# A helical minibinder on citrate lyase acyl carrier protein

The surface covered in this case is a stretch of β-strands, with adjoining loops and the edge of a helix, on the citrate lyase acyl carrier protein of Enterobacterales. It mixes nonpolar side chains with charged and polar ones, and a 65-residue minibinder lays two helices across it. Every structure and binding outcome here is computed, and none is measured.

Target sequence: MTIKKGHAGTLESNDIMIFVEEKSSGFGIQIELSSIVEAQFGNAIRRTLAEEAVKAGFPDIYIKAVDKGALDCTIRARMETAIERAVSAALEER

Starting binder: MKLSIDEKIERIDNAIFTLFELYLEVIASGGSPTAKIIAKILEAAIIFADKVLRELEEEREREEQ

Predicted complex (target, then binder):
């Protein structure tokens, strides 16, 4: 059985690398974040990641992210791509 | 032993995931000189592996057209 997981982004400056793994019902949205601006923007980054998960219909997801100073729009784009890749990987198992 | 393009992609993707988990543990462990060196090596390995993954995904996409 293939677990829905995907990733996007890079560890380069001004980017964010995001890994997502779908979890079972009841898990909720759990975020492990390392950011060079965590003290200033950590809560905002976590909010953006969670918003994208909810928007995509994944209320039970584990998100691991390493932020190298990504803009909000970059964070949203990378999270959307990571989710799309997780969905595509699950479908290919069939 | 011949791997399909899908099998190559899966193996590289799993390797990236494992390296990323280790990278997170190393950077969380603190800033010793050894830890910083290890983190940079892991970072380079992840960046390189991601490039390989993207090339394989492009190859697969071309084969589907």
């Amino acid at each position: 059985m293939t677990i829905k997981k995907g990733h996007a982004g890079t560890l380069e400056s001004n980017d964010i690398m995001i890994f997502v793994e779908e979890k079972s019902s009841g898990f909720g949205i759990q975020i492990e974040l390392s950011s060079i601006v965590e003290a200033q923007f950590g809560n905002a980054i976590r909010r953006t990641l969670a918003e994208e998960a909810v928007k995509a219909g994944f209320p039970d997801i584990y998100i691991k992210a390493v932020d190298k100073g990504a803009l909000d729009c970059t964070i949203r784009a990378r999270m959307e791509t990571a989710i799309e890749r997780a969905v595509s990987a699950a479908l290919e198992e069939r | 032993m011949k791997l399909s393009i899908d099998e190559k992609i899966e193996r590289i993707d799993n390797a990236i995931f494992t390296l990323f988990e280790l990278y997170l543990e190393v950077i969380a462990s603190g800033g010793s000189p050894t830890a910083k060196i290890i983190a940079k090596i892991l970072e380079a390995a992840i960046i390189f592996a991601d490039k390989v993954l993207r090339e394989l995904e492009e190859e697969r996409e071309r084969e589907e057209q």

Each mutant is made from, and compared with, the current lead, which at first is the starting binder.

## The first helix and the strand face

The first mutant combines p.Phe20Trp and p.Leu24Lys. The binder's Phe20 rests against target Met17, Phe19, Lys64, Ala65 and Val66, and its Leu24 against Lys64 and Val66. Predicted binding goes down. The mutant has no reliable modelled position, so its contacts are unknown. The larger indole may crowd the site, or the new lysine may be repelled by target Lys64.

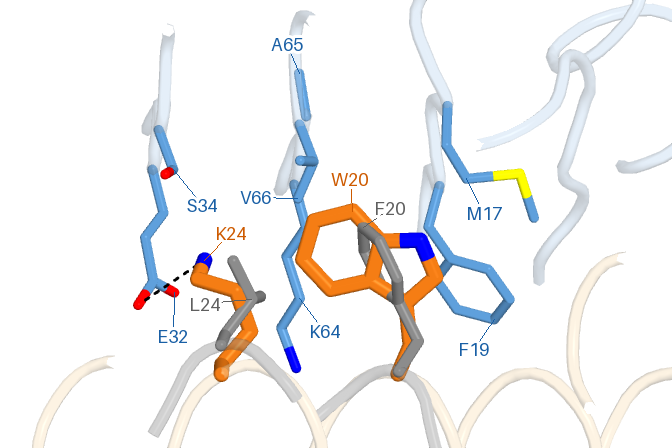
Binder replacements p.Phe20Trp and p.Leu24Lys near target Met17, Phe19, Lys64 and Val66, with old side chains gray, new ones orange and target residues blue. Each close-up shows one of several predicted models, with close polar atoms joined by dashes; the discussion ignores those that don't recur across predictions.

The replacements p.Asp13Tyr and p.Asn14Gln alter binder residues that hydrogen-bond to target His7 and Lys5, respectively. Next to the current lead, this mutant is predicted to bind worse. Its placement is uncertain. Hydrogen bonds depend on distance and angle, which longer side chains may fail to reproduce.

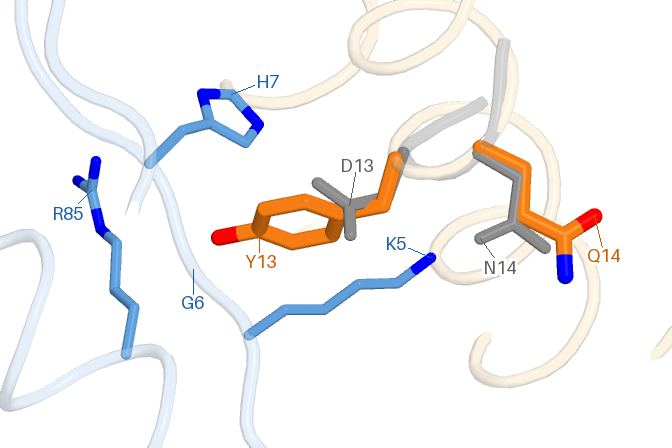
The p.Asp13Tyr, p.Asn14Gln mutant laid onto the earlier design's pose, with target Lys5, His7 and Arg85.

In the binder, p.Phe20Lys exchanges the ring lying on the target's strands, while p.Glu21Tyr exchanges the salt-bridge partner of target Lys64. Carrying both, the binder is expected to be weaker than the current lead. No dependable complex emerges. Putting a charge on a nonpolar patch and removing an ion pair are both plausible costs.

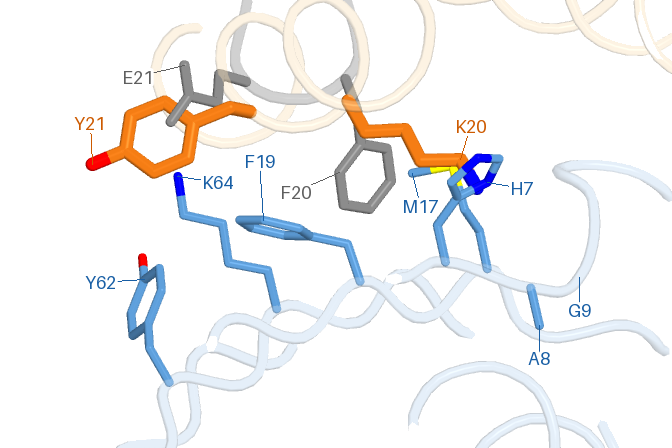
Replacements p.Phe20Lys and p.Glu21Tyr with target Met17, Phe19, Tyr62 and Lys64.

The binder's hydrogen-bond partners for target His7 and Lys5 change again with p.Asp13Gln and p.Asn14Gly. Given these, the binder is predicted to hold the target less well. Its orientation is unresolved. Both mutants at this pair give up the original short polar groups, a possible shared cause, and glycine may also loosen the helix.

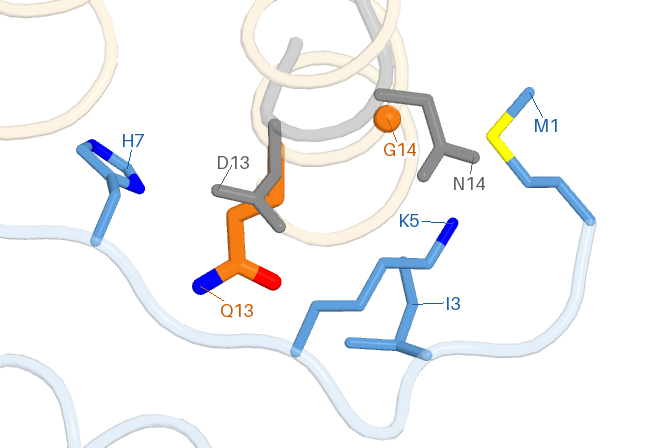
Replacements p.Asp13Gln and p.Asn14Gly with target Met1, Ile3, Lys5 and His7.

## The rim and the centre

The single replacement p.Ile27Glu affects a binder residue that only grazes target Ser34. Computed binding falls, and the mutant cannot be placed with confidence. So light a contact does not explain the result, although a carboxylate may be poorly accommodated here.

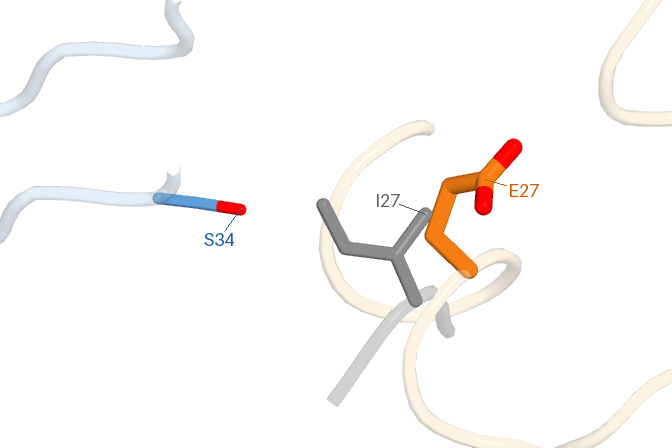
Replacement p.Ile27Glu beside target Ser34.

Another mutant pairs p.Phe20Tyr, at the binder's ring over target Met17, Phe19 and Val66, with p.Asp50Gln, at a second-helix residue that brushes target His7, Gly9 and Thr10. It binds worse than the current lead in the prediction. There is no trustworthy structure to inspect. The tyrosine hydroxyl may lack a partner, but the loss of charge at position 50 could also matter.

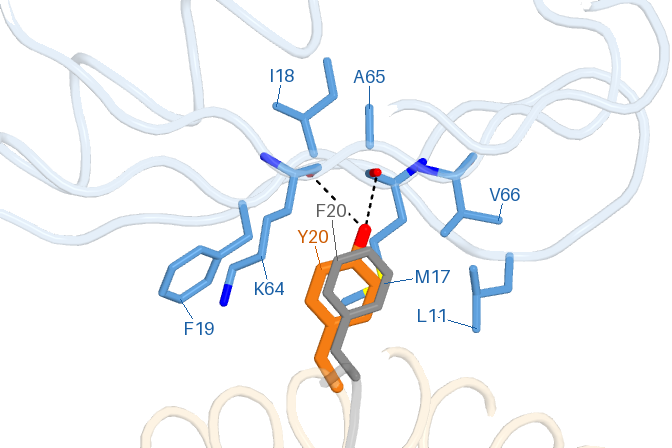
Replacement p.Phe20Tyr among target Leu11, Met17, Phe19, Lys64 and Val66.

With p.Phe20Leu and p.Leu53Lys, the binder trades the same ring for an aliphatic group and changes a leucine in faint contact with target His7. It is expected to be a weaker binder than the current lead. The modelled arrangement is doubtful. Leucine may cover the strands less fully than phenylalanine, though the added lysine cannot be excluded as a cause.

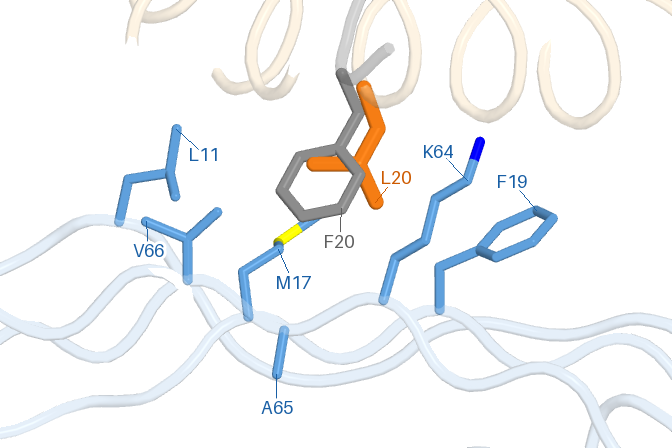
Replacement p.Phe20Leu with target Leu11, Met17, Phe19 and Val66.

## The second helix and the strand face

The replacement p.Asp50Glu lengthens the binder's acidic side chain that skims target His7, Gly9 and Thr10. Given this alone, the binder is predicted to bind better, and the mutant becomes the current lead. Glu50 hydrogen-bonds to target His7, and binder Ile47 gains a contact with target Glu12. The extra methylene probably brings the carboxylate within reach of the imidazole. Glutamine has similar reach, but it is neutral and was tested only alongside a change at Phe20.

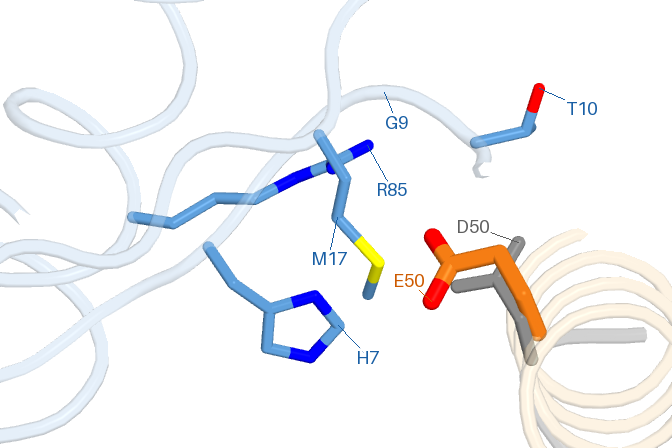
Replacement p.Asp50Glu with target His7, Gly9, Thr10, Met17 and Arg85.

On this background come p.Phe20Met and p.Glu21Trp. The binder's Phe20 touches target Met17, Phe19, Lys64 and Val66, and its Glu21 pairs with the charge of Lys64. Predicted binding drops sharply, with no credible docking left. A flexible methionine may substitute poorly for a flat ring, and tryptophan cannot form the salt bridge. Their shares of the loss cannot be separated.

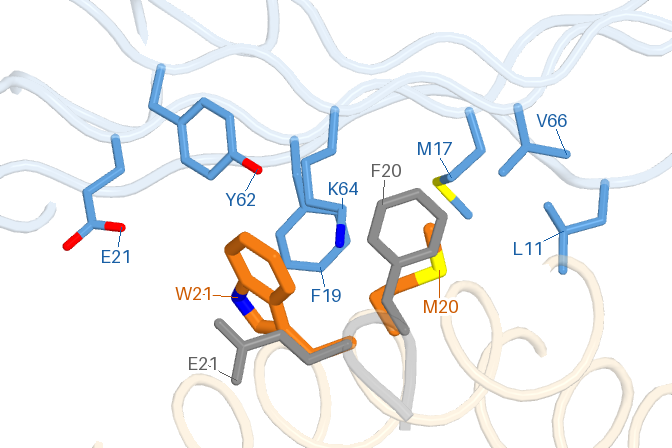
Replacements p.Phe20Met and p.Glu21Trp with target Met17, Phe19, Tyr62, Lys64 and Val66.

The replacements p.Phe17Ser and p.Glu43Arg involve both binder helices. Phe17 lies against target Lys5 and Phe19, while Glu43 touches target Leu11 and forms a salt bridge with Lys68. Next to the current lead, the mutant is predicted to bind better, and it takes over as lead. Ser17 still touches Phe19. Arg43 hydrogen-bonds to the backbone of Leu11 and lies along both Leu11 and Lys68, despite sharing the lysine's charge. These contacts may outweigh the lost ion pair, but the serine could equally contribute.

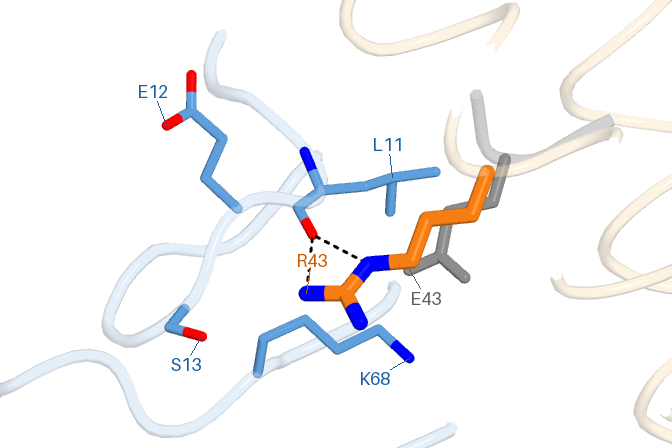
Replacement p.Glu43Arg with target Leu11, Glu12, Ser13 and Lys68.

The pair p.Phe20Met and p.Leu24Met puts methionine at both binder positions that share target Lys64 and Val66, with Phe20 also covering Met17, Phe19 and Ala65. Carrying them, the binder is expected to be far weaker than the current lead. It finds no convincing position. Both side chains remain nonpolar, which suggests that shape matters here as well as hydrophobicity.

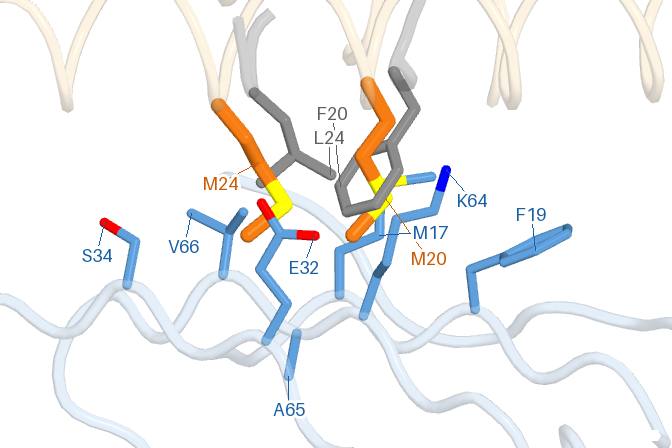
Replacements p.Phe20Met and p.Leu24Met with target Met17, Phe19, Ser34, Lys64 and Val66.

Next, p.Phe20Leu accompanies p.Ile47Leu, changing the binder's ring on the strands and the isoleucine that meets target Leu11 and Glu12. Given both, the binder is predicted to bind much worse. Its contacts cannot be assigned. Loss of the ring is the common thread with the earlier Leu20 mutant, although altered branching at position 47 may add to the cost.

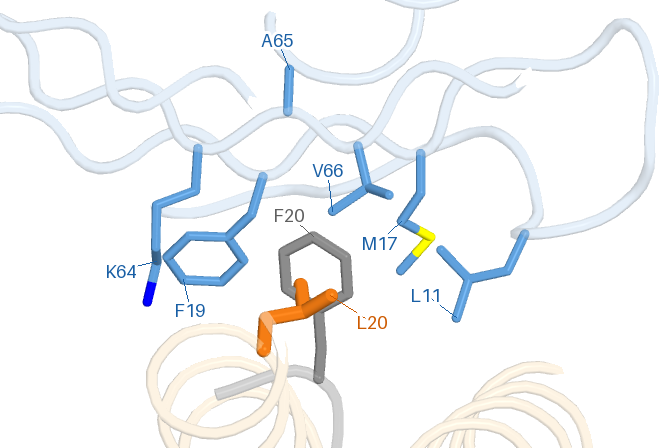
Replacement p.Phe20Leu against target Met17, Phe19, Lys64, Ala65 and Val66.

## Around the target's Lys64 and Val66

The replacement p.Lys2Ser falls in a binder loop with no persistent target contact, and its companion p.Glu21Asp shortens the partner of target Lys64. Predicted binding goes up, and this mutant becomes the current lead. Asp21 keeps the salt bridge, and Ser2 likewise makes no lasting contact. The contacts therefore do not explain the gain. A shorter acid might pay less to hold its position, but neither replacement is tested alone.

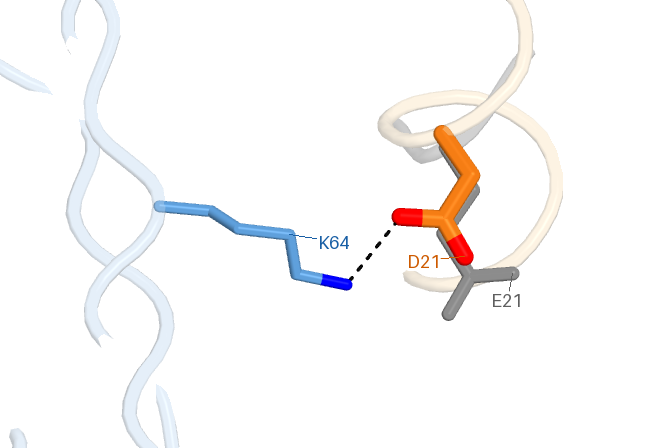
Replacement p.Glu21Asp beside target Lys64.

The single replacement p.Tyr23Met removes a binder side chain that leans on target Leu11 and Val66 and hydrogen-bonds to Lys68. Next to the current lead, the mutant is modelled as binding far worse. No well-defined complex results. Tyrosine offers a broad ring and a polar tip together, and methionine probably supplies neither function adequately.

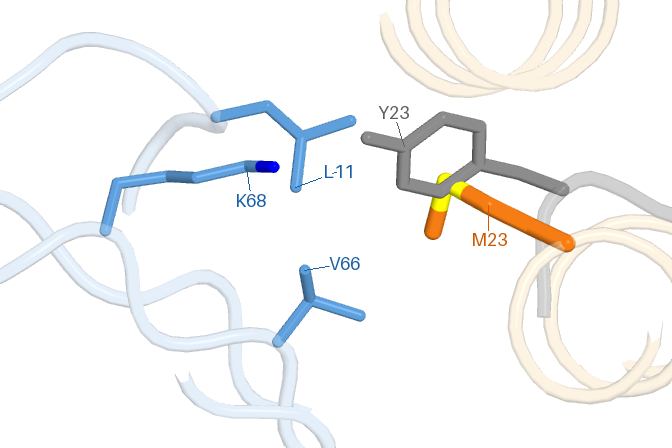
Replacement p.Tyr23Met with target Leu11, Val66 and Lys68.

Here p.Phe20Lys is made alone, at the binder residue covering target Met17, Phe19, Lys64, Ala65 and Val66. Carrying it, the binder is expected to be much weaker than the current lead. It lacks a reliable placement. This mutant isolates position 20, where the likely costs are lost aromatic contact and a positive charge forced onto a nonpolar patch near Lys64.

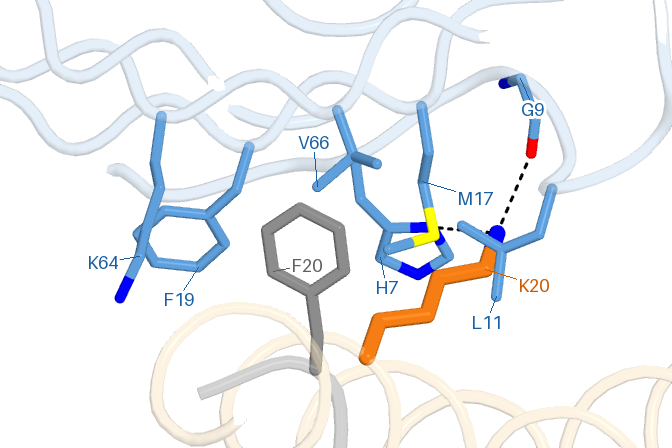
Replacement p.Phe20Lys with target Leu11, Met17, Phe19, Lys64 and Val66.

The replacement p.Phe20Ile changes that same ring on the strand face, together with p.Lys51Ala at a binder residue in marginal contact with target Glu12. Given these, the binder is predicted to bind far worse. Its position is again uncertain. The smaller, β-branched isoleucine probably fills the site poorly, although removing a positive charge near Glu12 may also count.

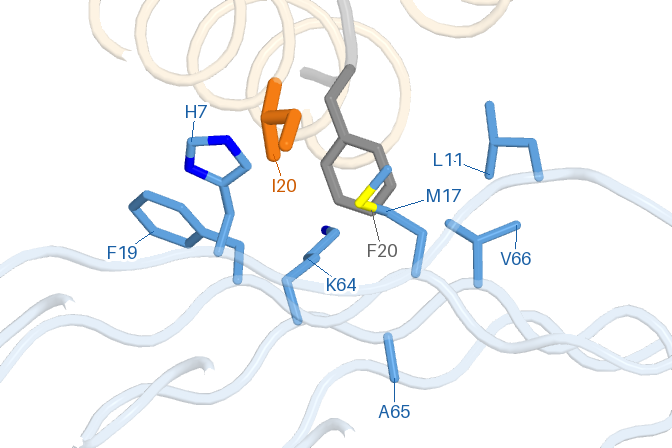
Replacement p.Phe20Ile with target His7, Leu11, Met17, Phe19, Lys64 and Val66.

## The interface as a whole

The best design carries p.Lys2Ser, p.Phe17Ser, p.Glu21Asp, p.Glu43Arg and p.Asp50Glu. It is predicted to bind far better than the starting binder, and its interface is modelled with confidence.

Final binder: MSLSIDEKIERIDNAISTLFDLYLEVIASGGSPTAKIIAKILRAAIIFAEKVLRELEEEREREEQ

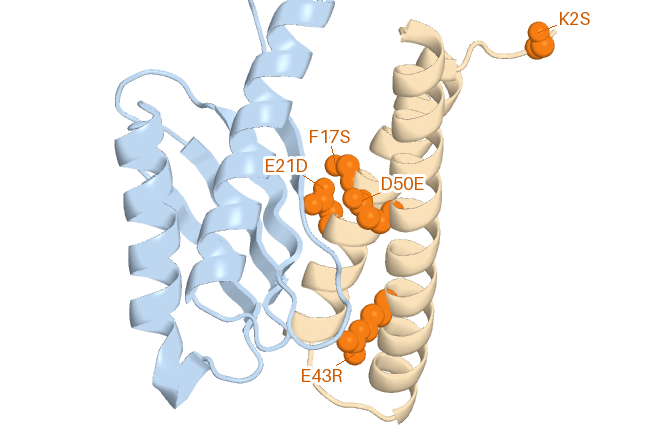
The whole final complex, with the target pale blue, the binder pale orange and side chains that differ from the start as orange spheres.

At the centre, the predictions favor phenylalanine at binder position 20, over target Met17, Phe19 and Val66. Every mutant that replaces it fares worse, though only lysine is tested alone. They also favor Tyr23, whose ring meets target Leu11 and Val66 while its hydroxyl reaches Lys68. Binder Leu24, Ile46 and Ile47 extend this nonpolar contact.

Around the centre, the favored groups are polar and of suitable reach. Binder position 21 takes an acid facing target Lys64, with aspartate in the best design. Target His7 hydrogen-bonds to binder Asp13, Glu50 and Arg54, and glutamate in place of aspartate at position 50 is the one gain traceable to a single replacement. Arginine at binder position 43, introduced together with Ser17, bonds to the backbone of target Leu11. Arg43 and Arg54 sit near target Lys68 and Arg85, respectively, so nearby like charges need not rule out a contact.

The predictions argue against replacing the binder's Phe20 or Tyr23, even with other nonpolar residues, against changing Asp13 and Asn14 together, and against glutamate at position 27.